Researcher: The target is a DUF2132 domain-containing protein: MHHDPLHGVKLAEILTLLEKTLGWKTMGETLNINCFINHPRLKSSLTFLRKTPWARTKVEILYLKTFHAHHPATKKLVRNLIEQKKNNTPQKAPEADTFNWPNLKNK

The starting binder is a nanobody: QVQLVESGGGLVQVGGSLRLSCVVSGSGSILGELGWYRQAPGKRREMVADISILGVAKYAGSVKGRFTISRDNAKKTSYLQMNNVKPEDTGVYYCRLDTLDGYWGQGTQVTVSS

Computed backbone of the complex, before any changes:
Amino acid sequence: MHHDPLHGVKLAEILTLLEKTLGWKTMGETLNINCFINHPRLKSSLTFLRKTPWARTKVEILYLKTFHAHHPATKKLVRNLIEQKKNNTPQKAPEADTFNWPNLKNK
Amino acid sequence: QVQLVESGGGLVQVGGSLRLSCVVSGSGSILGELGWYRQAPGKRREMVADISILGVAKYAGSVKGRFTISRDNAKKTSYLQMNNVKPEDTGVYYCRLDTLDGYWGQGTQVTVSS
């Protein structure tokens, strides 16, 4: 049996456990994910993550570092996830939470 | 921007105790492993202790049973309690925060004297 701390773990379980442990605000600030900061809800956050590979990858990395920091497979998994995120990061796309931002203040 | 500032280093006699602190400053979160590393002159930087977000600690064999790492997430601080210090514990001690990015402190000197 392969001892992979991500094997068989659903995204909903990951998000639920992270939220219970760290809270939405802390997660959003750490990961730079606005939908965790602005009116966060489990269902909408799951929908966002399922459609947004770079954000999902950040959440999976945080899960590994929070709950499996010392697991032998974690370093390799994190390295692989970072490479996956690099390949899947969209060019300057807005976040999948489709909230229309007002004009941002400069600096 | 996240910055790490170590303190508490200095001169300590063999068998004595010293407590190092690492304060994370700036707007960043401390959601990652907090670690302590050390480097003696002419040697490679080595891991001393590491503590997960949940407080699960891991130690180098050379310090196990003598050093204790802890963290206070409300104060954004990591601590390294050094007990029963030995001459080989002499070196510069660096704090590390390993989030999605890795951050290092500037280091604090620990010198163990006879």

Where does it sit?

Modeller: On a mostly helical surface running from target Thr26 and Thr30 across Lys58, Ile61 and Lys65 to Phe67, with Ala69 and His70 in an adjoining loop. The nanobody uses all three binding loops, CDR1 to CDR3. Numbering is sequential along each chain. All structures and outcomes here are computed from modelled interfaces, not measured.

Researcher: Does binding rise after I53A+V56L?

Modeller: No, it is predicted to fall. In CDR2, Ile53 rests against target Lys65 and Thr66, while Val56 grazes target His70. The variant has no reliable placement. Shortening Ile53 may cost useful packing, but the two changes can't be separated.

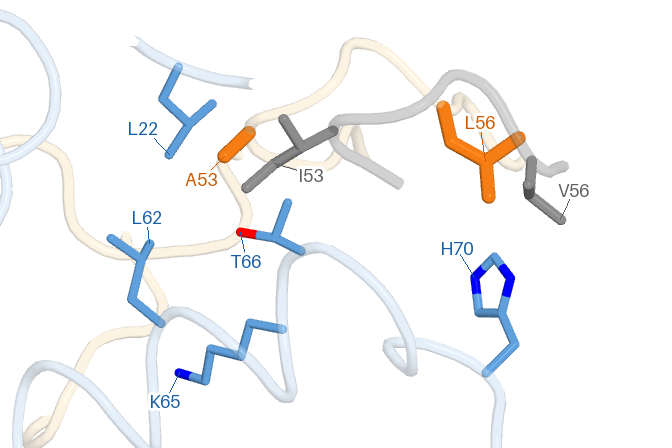
Close-up of I53A+V56L near target Lys65, Thr66 and His70, with old side chains gray, new ones orange and target residues blue. Each close-up shows one of several predicted models, with close polar atoms joined by dashes; a bond that most other predictions lack is treated as absent in the text.

Researcher: Does A57G+L100M bind more tightly than the working design, still our starting sequence?

Modeller: Yes, more tightly in the prediction, so both changes are kept. In CDR3, Leu100 lies against target Lys58 and Ile61, whereas Met100 reaches Ile61, Ile82 and Trp101. Flexible methionine may suit these hydrophobic neighbours, though it can't take sole credit. Binder position 57, in CDR2, only brushes target His70 either way.

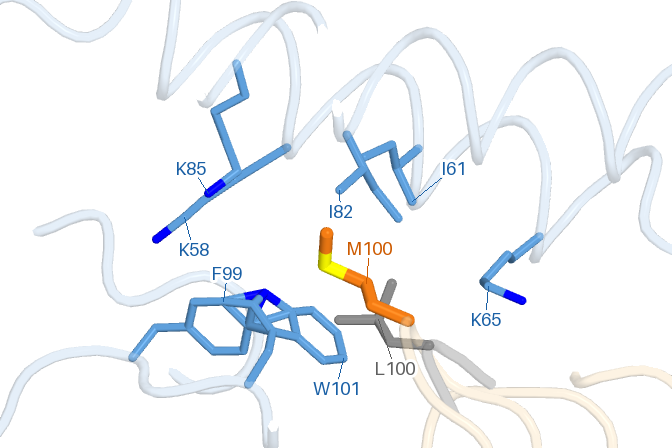
L100M among target Lys58, Ile61, Ile82 and Trp101.

Researcher: How does binding shift, if at all, with G32L?

Modeller: Predicted binding shifts sharply downward. Gly32 in CDR1 makes no lasting target contact, and with leucine the complex is too uncertain to interpret. This version of the loop may not accommodate the side chain.

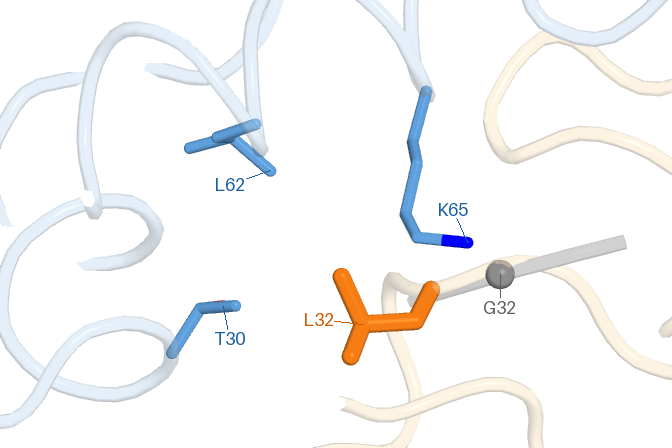
G32L near target Thr30, Leu62 and Lys65.

Researcher: Does L54F raise binding?

Modeller: No, the computed result is far worse. Leu54 in CDR2 nestles against target Thr66 and Phe67, and the phenylalanine variant finds no dependable position. A rigid ring is also hydrophobic, but may be the wrong shape here.

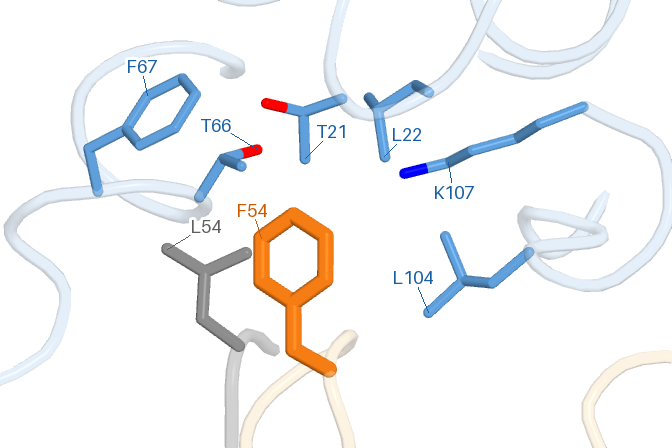
L54F beside target Leu22, Thr66 and Phe67.

Researcher: Is S52N+K58G a tighter binder than the working design?

Modeller: No, it is predicted to bind much less tightly. In CDR2, Ser52 skims target Ala69 and His70, and the binder's Lys58 leans on that histidine. The variant can't be placed with confidence, and either change could be responsible.

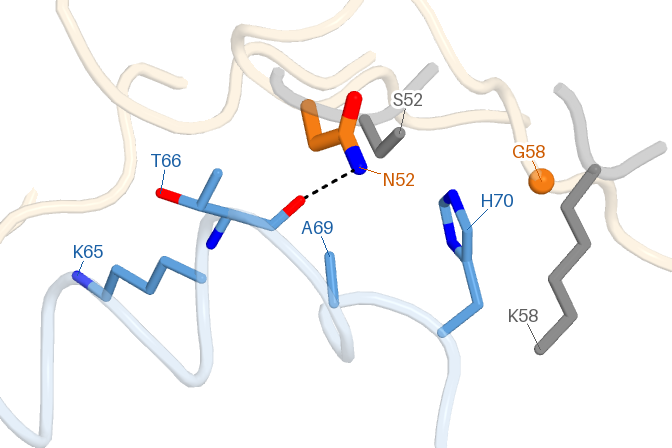
S52N+K58G near target Ala69 and His70.

Researcher: Which way does T99V move binding?

Modeller: Upward in the model, and it joins the working design. Val99 in CDR3 keeps threonine's backbone hydrogen bond to target Lys65, but packs against target Thr30 instead of Trp101. The binder repositions: its Ser29 gains hydrogen bonds to target Glu29, and its Ile30 meets Thr30. Binder Leu31 leaves Thr30, while Glu33 loses its salt bridge to Lys65 and Ile53 its packing there. Swapping a hydroxyl for a methyl seems to favor a better overall fit.

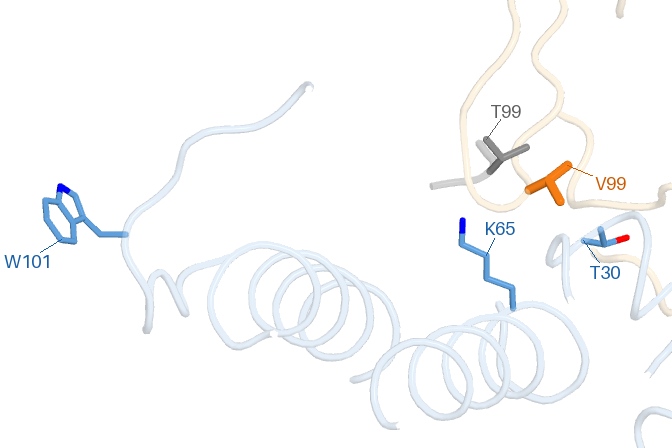
T99V with target Thr30, Lys65 and Trp101.

Researcher: Does binding go up after E33Y+S52Y?

Modeller: No, the predicted drop is large. Glu33 in CDR1 touches target Ala69, and Ser52 lies at the edge of Ala69 and His70. No credible arrangement emerges for the variant. Two bulky rings may crowd that target loop.

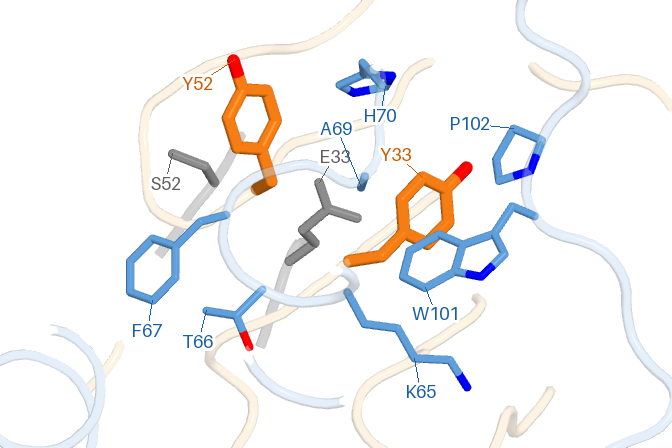
E33Y+S52Y around target Lys65, Ala69 and His70.

Researcher: Does S52N alone bind more tightly?

Modeller: No, far less tightly by prediction, with no trustworthy placement. Serine's light contact with target Ala69 and His70 doesn't explain that, though space may be limited. This change could account for the earlier S52N+K58G result by itself.

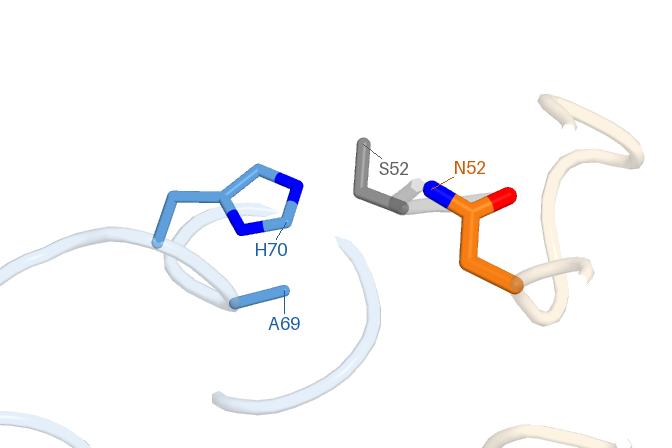
S52N beside target Ala69 and His70.

Researcher: How does binding respond to I30D?

Modeller: Modelled binding falls steeply. Ile30 in CDR1 packs against target Glu29 and Thr30, whereas aspartate holds no steady contact. Binder Ser29 also loses its hydrogen bonds to Glu29, although binder Leu31 gains target Leu22. Replacing a hydrophobic contact with a negative charge next to a glutamate probably pushes this stretch away.

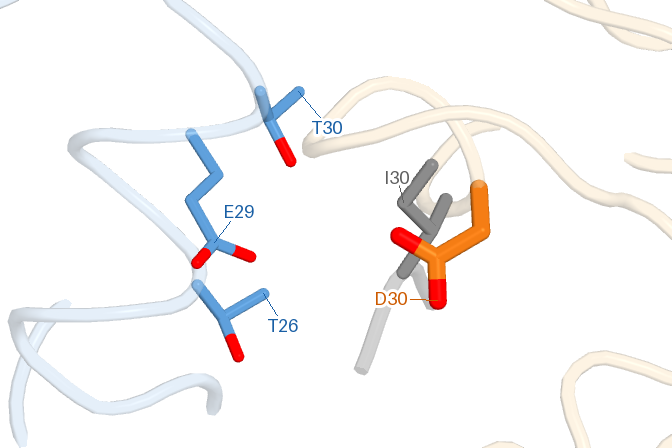
I30D near target Thr26, Glu29 and Thr30.

Researcher: Does V56Q increase binding?

Modeller: No, it is predicted to stay about flat, so valine remains. Val56 rests on target His70, and glutamine only grazes it. That packing apparently contributes little.

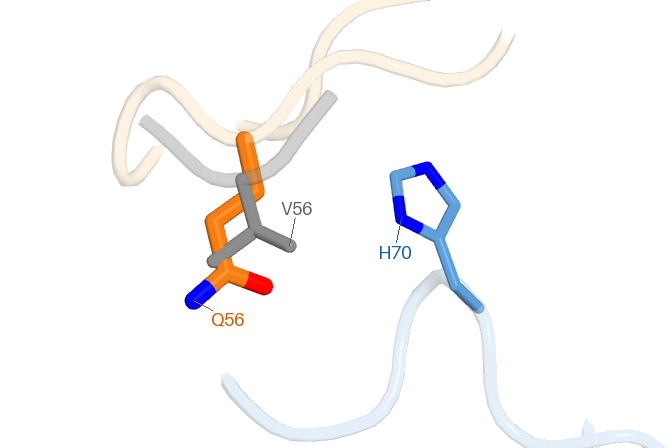
V56Q next to target His70.

Researcher: Does S29Y+D98R hold the target more tightly?

Modeller: No, it is expected to bind far less tightly. Ser29 in CDR1 hydrogen-bonds to target Thr26 and Glu29, and Asp98 in CDR3 forms a salt bridge with target Lys65. The variant's position is unresolved. Arginine would face a like charge and tyrosine adds bulk, so either could hurt.

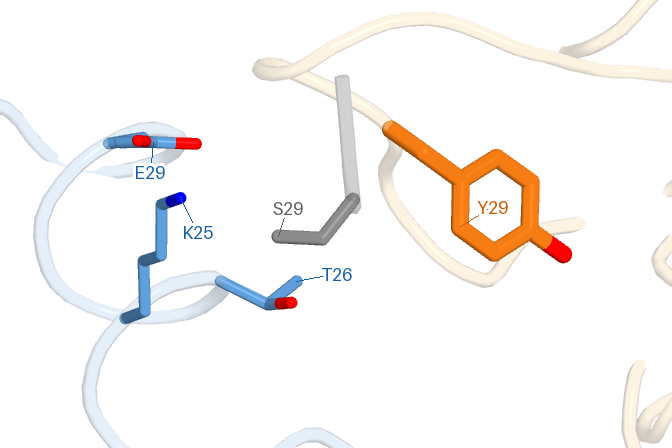
S29Y near target Lys25, Thr26 and Glu29.

Researcher: What shift comes with V99R?

Modeller: A large downward one in predicted binding. Arginine retains the packing on target Thr30 and the backbone bond to Lys65, but the binder moves. Its Ser29 trades hydrogen bonds to target Glu29 for one to Thr30, and its Ile30 leaves Thr30. Binder Asp98's new backbone bond to Lys65 evidently doesn't compensate. A long, positive side chain may fit poorly beside that lysine.

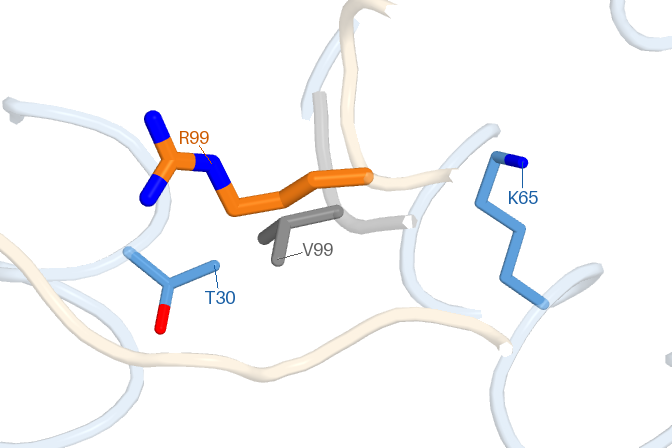
V99R with target Thr30 and Lys65.

Researcher: Does binding improve after G28K?

Modeller: No, it falls in the prediction. Like glycine, lysine at this CDR1 position hardly touches target Glu29, so no salt bridge appears. Binder Ser29 switches from Glu29 to target Thr30, binder Ile30 loses Thr30, and binder Leu31 picks up target Leu22 and Thr30. Glycine may permit a more favorable loop shape.

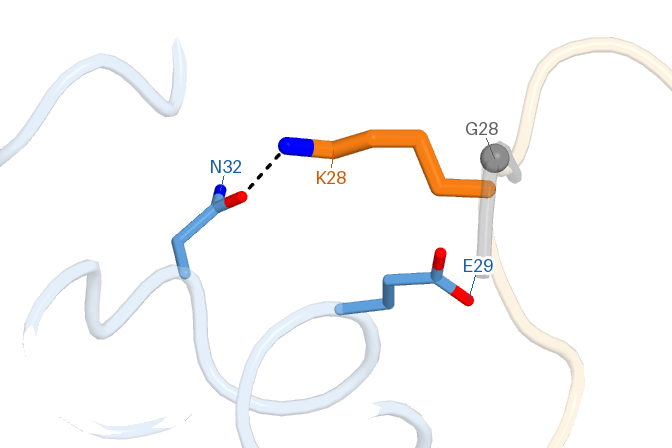
G28K near target Glu29 and Asn32, with the old binder laid onto the new pose.

Researcher: Is D50Y tighter than the working design?

Modeller: No, it is modelled as less tight. Asp50 in CDR2 hydrogen-bonds to target His70. Tyrosine does too, and adds packing there, but the binder shifts and its Ile30 comes off target Thr30. The local gain seems to cost fit elsewhere.

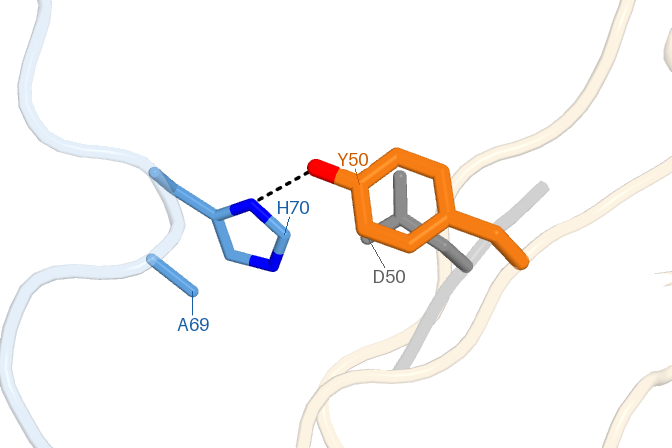
D50Y beside target Ala69 and His70.

Researcher: Where does S29A+E33I+K58G take binding?

Modeller: Upward, as computed, and all three are carried forward. Ala29 gives up serine's side-chain hydrogen bonds and its backbone bond to target Thr26, but keeps the backbone bond to Glu29 and packs against Lys25, Thr26 and Glu29. Ile33 lies against target Lys65, whose long carbon chain can suit a hydrophobic partner, whereas Glu33 touches Ala69. Binder Gly58 only brushes target His70, where lysine packs. No single change can be credited.

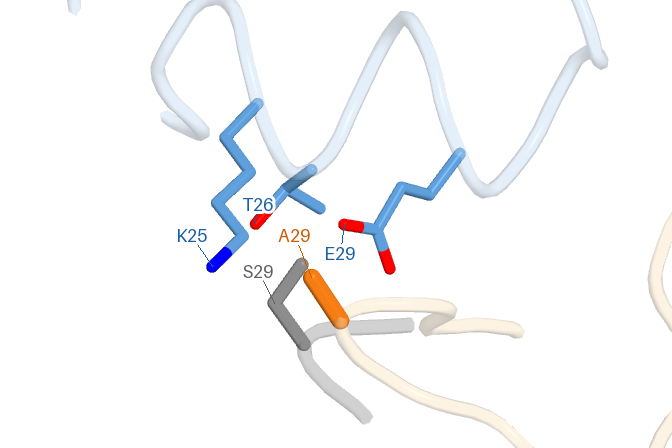
S29A against target Lys25, Thr26 and Glu29.

Researcher: Does binding rise with D50G+S52V?

Modeller: No, predicted binding drops heavily. Gly50 loses the hydrogen bond to target His70 and merely grazes Trp101. Val52, like serine, skims target Lys65, Thr66 and Ala69, now with Trp101 too. The binder moves, gaining packing through its Leu31 and Ile33, while its Ala29 and Ile30 lose contacts around target Lys25 and Glu29. The missing His70 bond is a plausible cause, but isn't isolated.

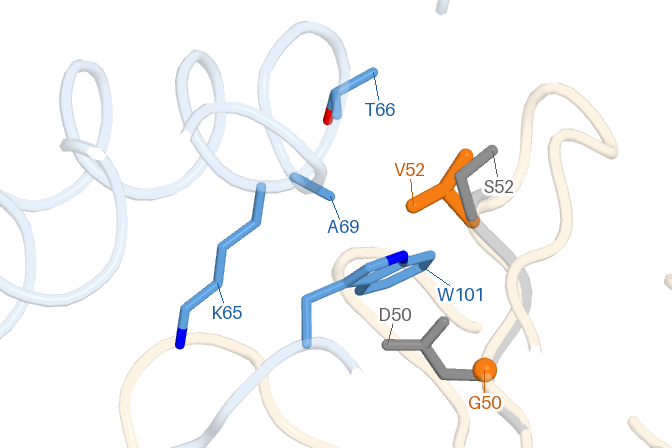
D50G+S52V near target Lys65, Thr66, Ala69 and Trp101, with the old binder laid onto the new pose.

Researcher: Does G28P+I30P+S52F bind more tightly?

Modeller: No, much less tightly in the model. Pro28 packs on target Glu29, which glycine hardly reaches, while Pro30 keeps only Thr30 of isoleucine's partners. Phe52 presses on target Ala69 and His70 more than serine does. However, binder Ala29 loses target Lys25 and its bond to Glu29, and binder Ile53 leaves Thr66. The prolines may distort CDR1, or the ring may displace CDR2.

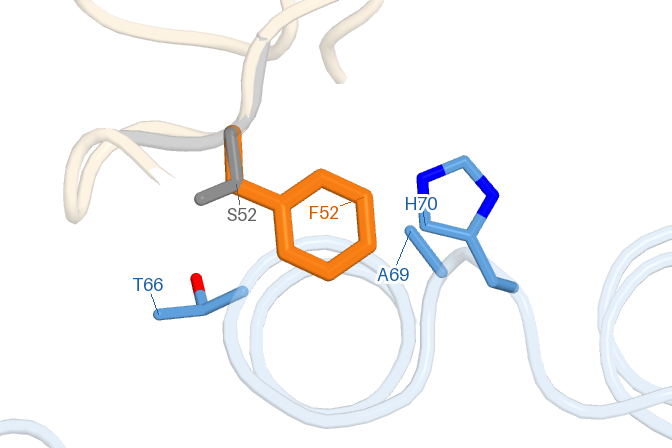
S52F near target Thr66, Ala69 and His70, with the old binder laid onto the new pose.

Researcher: How does binding shift with G32L on the present working design?

Modeller: It is predicted to shift upward, and leucine is kept. Where glycine has no stable contact, Leu32 packs against target Leu62, Lys65 and Thr66. Binder Ile30 exchanges target Glu29 for Thr26, and binder Ala29 loses Lys25 and its bond to Glu29. The same change fares far worse in the earlier background, so the intervening T99V and S29A+E33I+K58G presumably let leucine reach this patch. Which of them matters is unresolved.

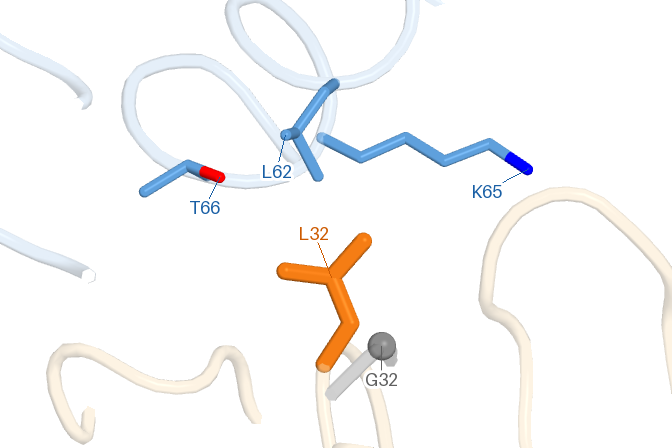
G32L against target Leu62, Lys65 and Thr66.

Researcher: Does I33Y+L54I raise binding?

Modeller: No, the predicted fall is large. Tyr33 abandons isoleucine's packing on target Lys65 to touch Ala69 and hydrogen-bond to His70. Ile54 contacts target Phe67, as leucine does. The binder shifts, and its Gly58 loses the backbone bond it makes to His70 in the working design. Tyrosine may compete for that histidine, though L54I could contribute.

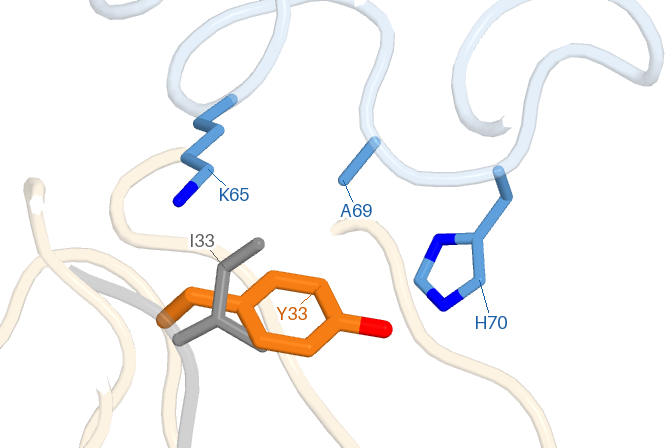
I33Y near target Lys65, Ala69 and His70.

Researcher: Which design is best overall?

Modeller: The one carrying S29A+G32L+E33I+A57G+K58G+T99V+L100M. It has a confidently modelled interface and is predicted to bind far better than the start: QVQLVESGGGLVQVGGSLRLSCVVSGSGAILLILGWYRQAPGKRREMVADISILGVGGYAGSVKGRFTISRDNAKKTSYLQMNNVKPEDTGVYYCRLDVMDGYWGQGTQVTVSS

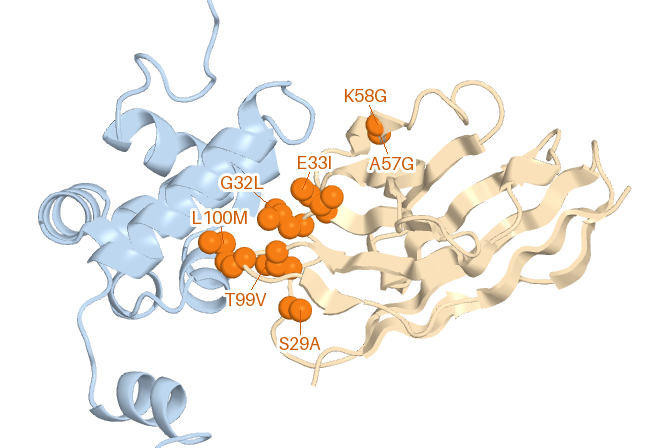
The whole final complex, target pale blue and binder pale orange, with side chains that differ from the start as orange spheres.

Researcher: What does this target want from a binder?

Modeller: The predictions favor nonaromatic hydrophobic side chains along its helices. Binder Ile30 covers target Thr26 and Thr30, Leu54 meets Phe67, and Met100 sits against target Leu31, Lys58 and Ile61. Binder Leu32 fills the patch at Leu62, Lys65 and Thr66, but helps only with suitable surroundings.

Two target residues serve as polar anchors. Lys65 takes a salt bridge from binder Asp98, a backbone bond from compact Val99 and packing from Ile33. His70 takes hydrogen bonds from binder Asp50 and the backbone of Gly58.

The predictions also favor keeping binder Gly28 and a small Ser52, while position 56 tolerates glutamine. They disfavor aspartate at 30, arginine at 99 and aromatic rings at 50 or 54. Tyrosine at 29 or 33, arginine at 98 and prolines in CDR1 are suspect, though seen only in combinations. Above all, they discourage gaining one contact by dislodging the rest of the interface.